# Fitting a nanobody to a helical face of a DUF4054 protein

The target, a DUF4054 domain-containing protein from Oscillospiraceae, posed a problem of mixed chemistry. Its largely helical site combined leucines and tyrosines with charged side chains and a short loop's backbone, so a binder had to cover nonpolar surface while satisfying nearby polar groups.

Target sequence: MSLKNVTDRFLMLSGLGESDLKRWTPLCRDSLEYIESRLKNKDNSNENVCRISSAAAALAYYSYCLTTGTSGNPKRFKAGDIEIEQDYTQLTESAKALWLCEKEKISDLLKEEGFYFGRIIT

Starting nanobody (VHH): EVQLVESGGGLVQAGGSLRLFCAASGFTVSSHNMAWLRQAPGKRREWVALILRDGSTYYADSVKDRFTISRDNAKNTVSLQMNSLKPEDTAIYFCARFGGPRNFLWGQGTQVTVSS

The two are predicted to dock like this:
């Protein structure tokens, strides 16, 4: 059930549809397993499972943005009378921000360790 | 046509407050993840605050407890209340919609200048 919570939230974050899940469920699973391997306690309350699932979805979303961002070129966007050149760096910075906030929200559930969360899962 | 238009920027003294507004047209703000970002002179554009489709909010450490992101679904706007402003908050502030690469959209920005 935890994986479904992660994939549902991943679709919400990414704006992708159910037809995309076959491609991206492995990324969601890997993200969940990464966080689960670092938990202090294997048994968690429903509230903690929700927080863990939310963090796993944010990690999957960040990994998704890195994967798709590195394969694409910057795009130009027009907003009102001003053209603003977009690039994938801004999207991935927003996704990273979300992941780091979610990681902090579950920090009480994680094993004591600072340096491992600098690694990006793909 | 889909667009975002920011307003409410201006000159304010340190310690003051401003409220920024972002009007969306062509889509419903409550159906998307929305953000405020800023770019100070000579610096990279950085995120400031996020509000997700489910209403969850997130803040950069530098603005936490001073800034509040919210949305008004009836007016189809997102706002950023900025309190206890510092000179370091001087930047162009941008409203954005984000999701995947095709779902990313920026406004034109509004200038905020905080004088000491």
């Amino acid at each position: 059930m935890s994986l479904k919570n992660v994939t549902d939230r991943f679709l919400m974050l990414s704006g992708l549809g159910e037809s995309d899940l076959k491609r991206w469920t492995p990324l969601c699973r890997d993200s969940l397993e990464y966080i689960e391997s670092r938990l202090k306690n294997k048994d968690n309350s429903n509230e903690n499972v929700c927080r863990i699932s939310s963090a796993a979805a944010a990690l999957a979303y960040y990994s998704y943005c890195l994967t798709t961002g590195t394969s694409g070129n910057p795009k130009r966007f027009k907003a009102g009378d001003i053209e603003i050149e977009q690039d994938y760096t801004q999207l991935t910075e927003s996704a990273k921000a979300l992941w780091l906030c979610e990681k902090e929200k579950i920090s009480d559930l994680l094993k004591e360790e600072g340096f491992y969360f600098g690694r990006i899962i793909t | 046509e889909v667009q975002l238009v920011e307003s409410g920027g201006g000159l304010v003294q340190a310690g003051g407050s401003l409220r920024l507004f972002c009007a969306a047209s062509g889509f419903t703000v409550s159906s998307h993840n929305m953000a405020w970002l800023r770019q100070a002179p000579g610096k990279r554009r950085e995120w400031v605050a996020l509000i997700l489709r489910d209403g969850s909010t997130y803040y950069a450490d530098s603005v936490k407890d001073r800034f509040t992101i919210s949305r008004d679904n009836a007016k189809n706007t997102v706002s950023l209340q900025m309190n206890s402003l510092k000179p370091e908050d001087t930047a162009i502030y941008f409203c954005a919609r984000f999701g995947g690469p095709r779902n990313f959209l920026w406004g034109q920005g509004t200038q905020v200048t905080v004088s000491s």

All structures were modelled, and binding outcomes were computed from those models rather than measured. Residues are numbered sequentially along each chain, not by an antibody scheme. Each variant was built on the baseline, the best design up to that point.

## 1. F104V

Binder F104, in CDR3, only grazed target L91. The binder bearing F104V was predicted to stick to the target less well than the baseline. It had no reliable pose, and so light a contact did little to explain the loss.

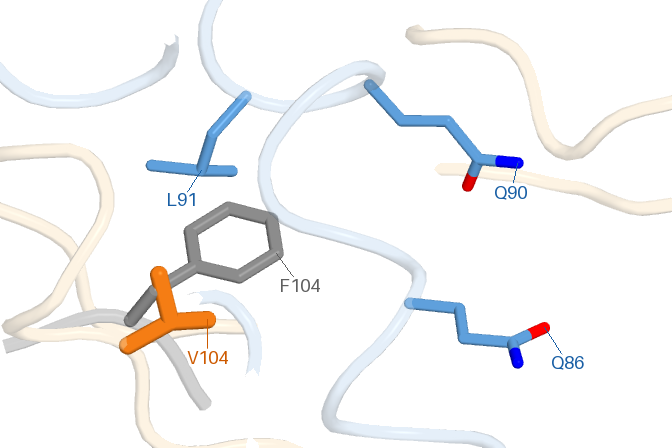
F104V near target Q86, Q90 and L91, with the old side chain gray, the new one orange and target residues blue. Here and below, any dashes link polar atoms that lie close in one sampled model; the text follows the consensus of the predictions, so the two can differ.

## 2. S56W and P101F

Binder S56, in CDR2, brushed target R9, while P101, in CDR3, rested on target Y88 and L91. In silico, this variant's affinity declined relative to the baseline. No dependable pose emerged. Either added bulk or the loss of proline's rigidity could have been responsible.

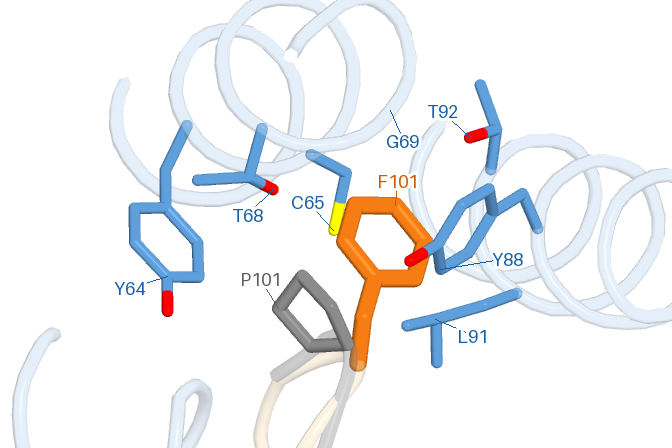
P101F among target Y64, T68, Y88 and L91.

## 3. G99R

The backbone of binder G99, in CDR3, hydrogen-bonded to target Y61. If tested, G99R would be expected to come out behind the baseline. Its placement was uncertain. Arginine may have been too large here, or unable to adopt glycine's backbone shape.

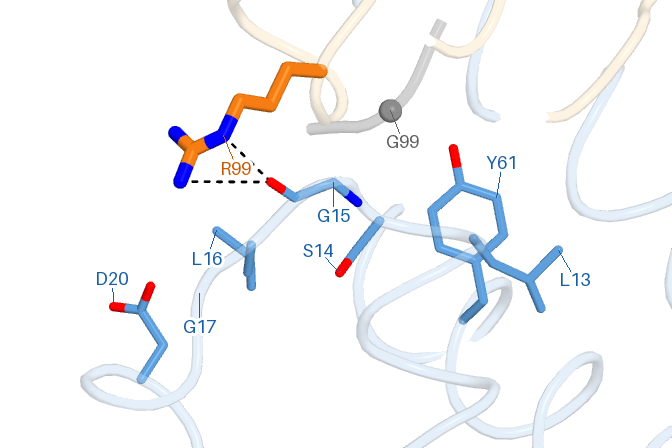
G99R beside target L13, S14 and Y61.

## 4. Y58R and G99P

Binder Y58, in CDR2, lay against target L98, C101 and E102 and hydrogen-bonded to E102; G99 made its backbone bond to target Y61. Per the model, the pair probably impaired recognition of the target. No convincing pose was found. An aromatic ring and a flexible backbone position were lost together, so neither could be singled out.

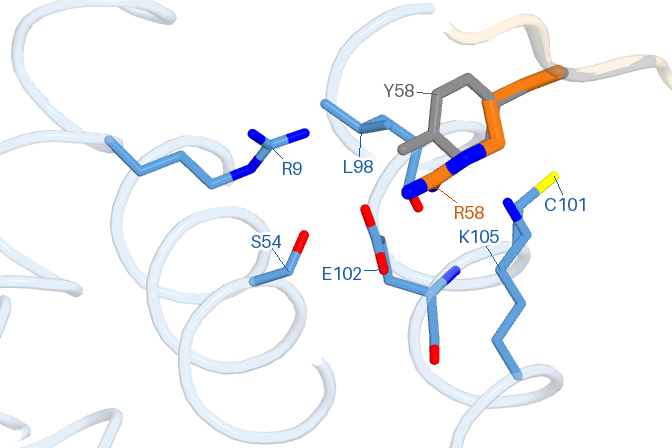
Y58R, overlaid on the earlier pose, near target L98, C101 and E102.

## 5. Y58F and L105D

Binder Y58 offered its ring and hydroxyl around target E102, whereas L105, in CDR3, had no lasting target contact. The predicted effect of this variant was to reduce binding relative to the baseline. Its pose was unresolved. Removing the hydroxyl or adding charge to CDR3 could each have contributed.

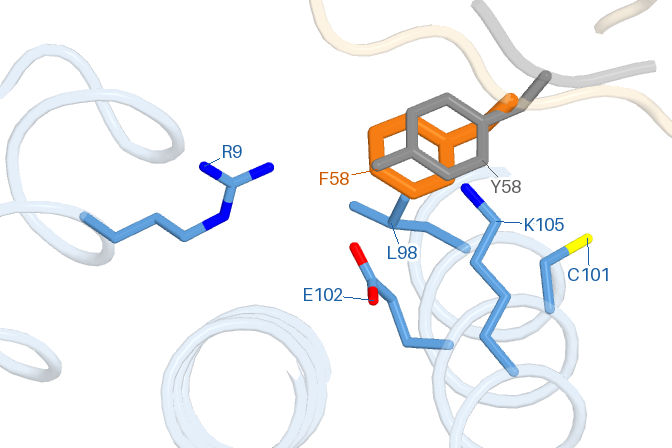
Y58F near target R9, L98 and E102.

## 6. G100N

Binder G100, in CDR3, formed a backbone-to-backbone hydrogen bond with target S14. The binder bearing G100N was predicted to stick far better than the baseline. N100 hydrogen-bonded to the backbone of target S14 and packed against target Y64. A side chain here probably filled space that glycine had left empty. G100N was carried forward.

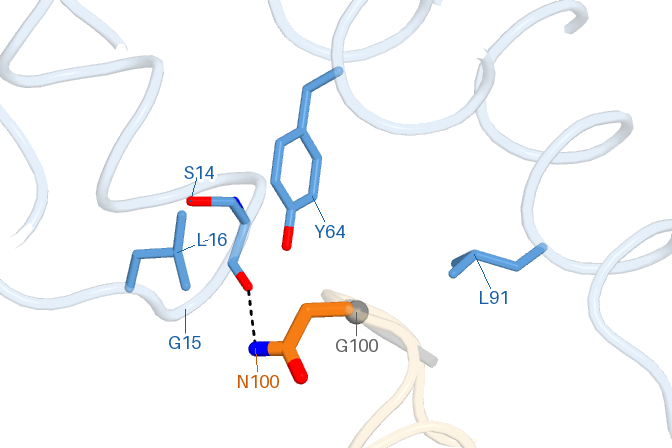
G100N beside target S14, L16 and Y64.

## 7. S56Y

Binder S56 made only glancing contact with target R9. In silico, the S56Y variant's affinity fell far below the baseline's. Y56 merely skimmed target R9 and K105, while binder F98 gained packing against target L91. These contacts did not account for so large a drop.

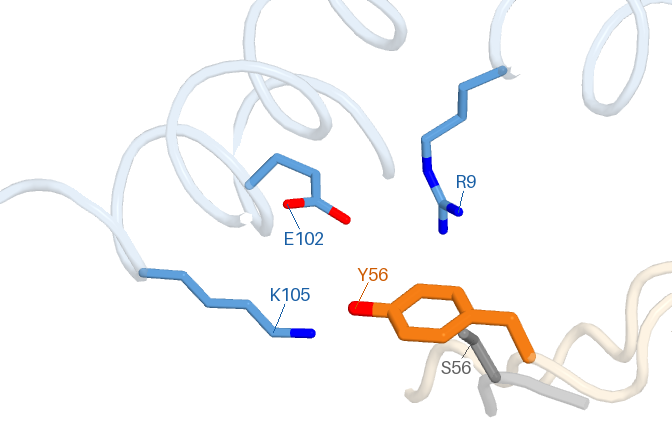
S56Y near target R9, E102 and K105.

## 8. S56Y and F98W

Binder S56 again lay at the edge of target R9, and F98, in CDR3, packed against target Y61. If tested, this pair would be expected to come out ahead of the baseline.

The pose shifted. Y56 now leaned on target R9, and W98 packed against target Y61 and S94 while hydrogen-bonding to Y61 and the L13 backbone. In the binder's framework, L37 gained packing and R45 a backbone hydrogen bond with target Q90, and W47 traded target C101 for S94. Binder L50 lost its packing on target L98, and binder D54 its salt bridge to target R9.

Since S56Y alone had fared badly, F98W probably drove the gain, its indole supplying more surface and a hydrogen-bond donor. It was never tried alone, however. Both substitutions were carried forward.

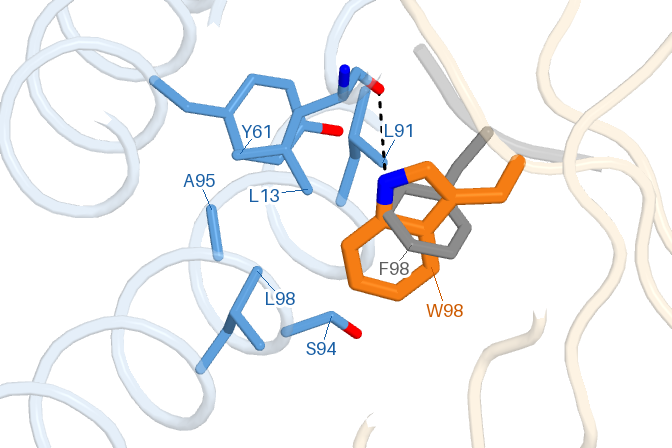
F98W among target L13, Y61, L91 and S94.

## 9. N33W

Binder N33, in CDR1, hydrogen-bonded to the backbone of target M12 and L13. Per the model, N33W probably impaired recognition severely. The variant could not be placed with confidence, perhaps because an indole had no room so near the target backbone.

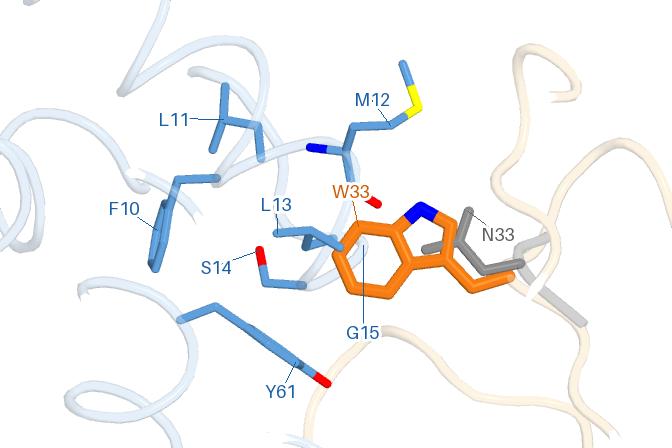
N33W, overlaid on the earlier pose, beside target M12, L13 and S14.

## 10. L50Y and Y58E

Binder L50, in CDR2, lightly touched target L13 and L98. Y58 now hydrogen-bonded to target R9 and packed against target L13, L98 and E102. The computed effect of the pair was to reduce binding relative to the baseline.

The nanobody adopted a different pose, with Y50 bonding to the backbone of target R23 and resting on target P26, and E58 making no consistent contact. Crowding at binder position 50 or a carboxylate near target E102 might have disfavored the original site.

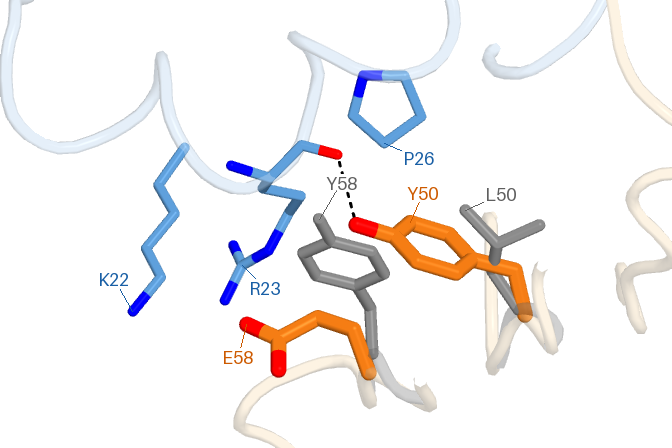
L50Y and Y58E near target K22, R23 and P26, with the old binder overlaid on the new pose.

## 11. N100L

Binder N100 bonded to the backbone of target S14 through both its backbone and side chain, and packed against target Y64. The binder bearing N100L was predicted to stick about as well as the baseline.

L100 kept the backbone bond and packed against target L16, while binder W98 gained contact with target L98. Nonpolar packing apparently compensated for the lost amide, suggesting that filling this space mattered more than polarity. N100 was retained.

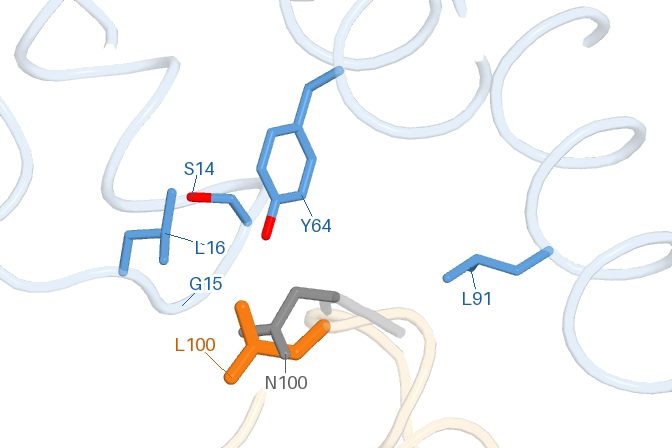
N100L beside target S14, L16 and Y64.

## 12. Y58L

Binder Y58 spanned target L13, L98 and E102 and hydrogen-bonded to target R9. In silico, the Y58L variant's affinity declined sharply relative to the baseline. Leucine reached only target L98, and binder W98 lost its bond to the target L13 backbone. This, the only lone substitution at 58, suggested that hydrophobicity could not replace tyrosine's reach and polar tip.

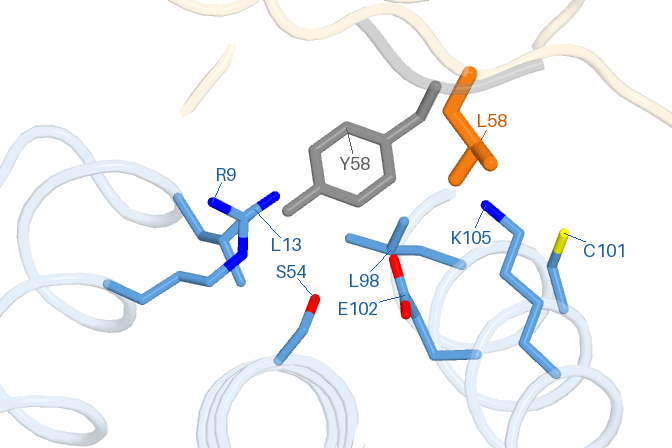
Y58L among target R9, L13, L98 and E102.

## 13. N33G

Binder N33 still bonded to the backbone of target M12 and L13. If tested, N33G would be expected to come out ahead of the baseline. G33 made no persistent target contact, so the contacts offered no explanation. Relief of crowding was one possibility, consistent with the result for tryptophan. N33G was carried forward.

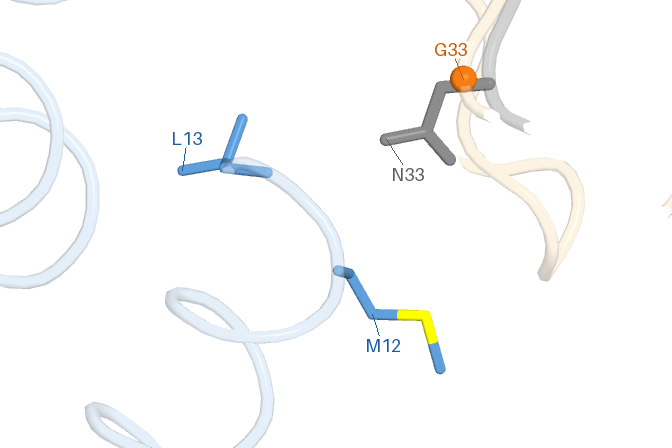
N33G beside target M12 and L13.

## 14. G99E

Binder G99 retained its backbone bond to target Y61. Per the model, G99E probably impaired recognition greatly. E99 only grazed target L91, and neighboring binder N100 lost both bonds to target S14. Since arginine had also fared poorly, the cause was more likely side-chain bulk or altered loop shape than the sign of the charge.

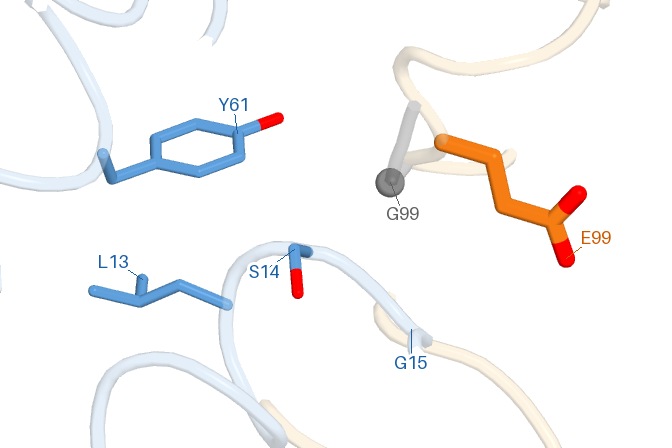
G99E near target L13, S14 and Y61.

## 15. L52W

Binder L52, in CDR2, nestled against target R9, M12 and L13. The predicted effect of L52W was a large reduction in binding relative to the baseline. No trustworthy pose remained. Tryptophan probably overfilled a space that leucine already fitted.

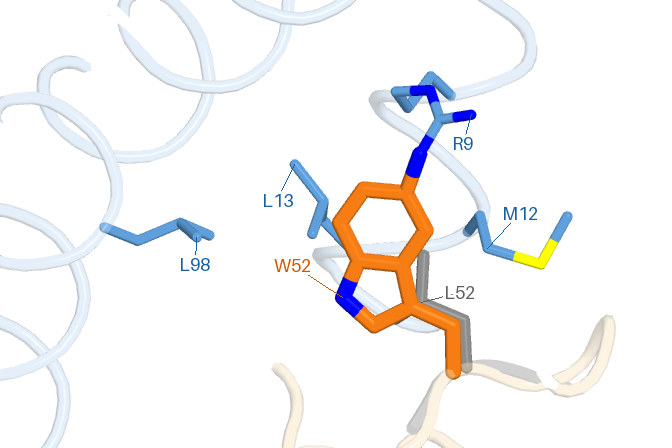
L52W among target R9, M12, L13 and L98.

## 16. Y56D

Binder Y56 rested against target R9. The binder bearing Y56D was predicted to stick far less well than the baseline. Although aspartate could in principle pair with arginine, the variant had no well-defined pose. In this baseline the ring may have provided packing that a short acid could not, though serine had outperformed tyrosine before F98W.

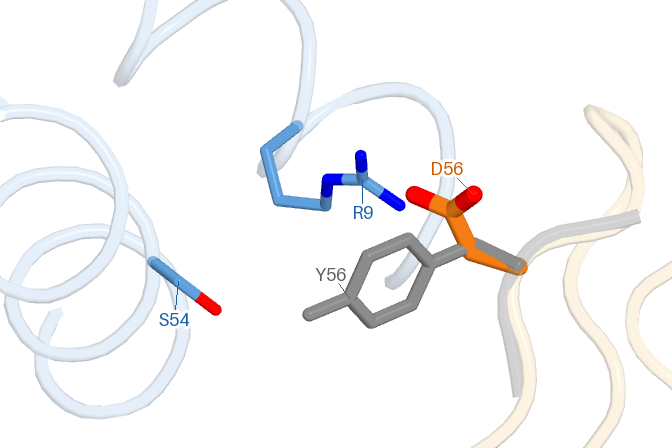
Y56D, overlaid on the earlier pose, near target R9 and S54.

## What this target wants from a binder

The best design, from variant 13, combined N33G, S56Y, F98W and G100N. It was predicted to bind far better than the start, with a confidently modelled interface in which the salt bridge from binder D54 to target R9 was present again.

Final nanobody: EVQLVESGGGLVQAGGSLRLFCAASGFTVSSHGMAWLRQAPGKRREWVALILRDGYTYYADSVKDRFTISRDNAKNTVSLQMNSLKPEDTAIYFCARWGNPRNFLWGQGTQVTVSS

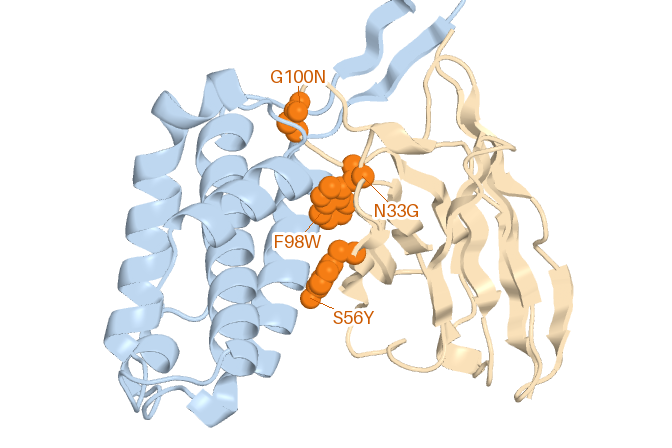
The final complex, with the target pale blue, the binder pale orange and side chains differing from the start as orange spheres.

In the binder's CDR3, the predictions favored tryptophan at 98, reaching target L13, Y61, L91 and S94, followed by glycine at 99 and a medium-sized side chain at 100. Asparagine and leucine both served there, each keeping the backbone bond to target S14. Binder P101 and F104 extended the packing over target Y64, Y88, Q90 and L91.

In CDR2, they favored leucine at 52 against target R9, M12 and L13, and tyrosine at 58 across target L13, L98 and E102. Tyrosine at 56 was supported only alongside binder W98. CDR1 did best with glycine at 33. Framework L37, R45, W47 and W106 covered the target's surface from D87 to L98, but were never varied.

The predictions argued against tryptophan at binder positions 33 and 52, replacing G99, shrinking Y58 or F104, and aspartate at 56.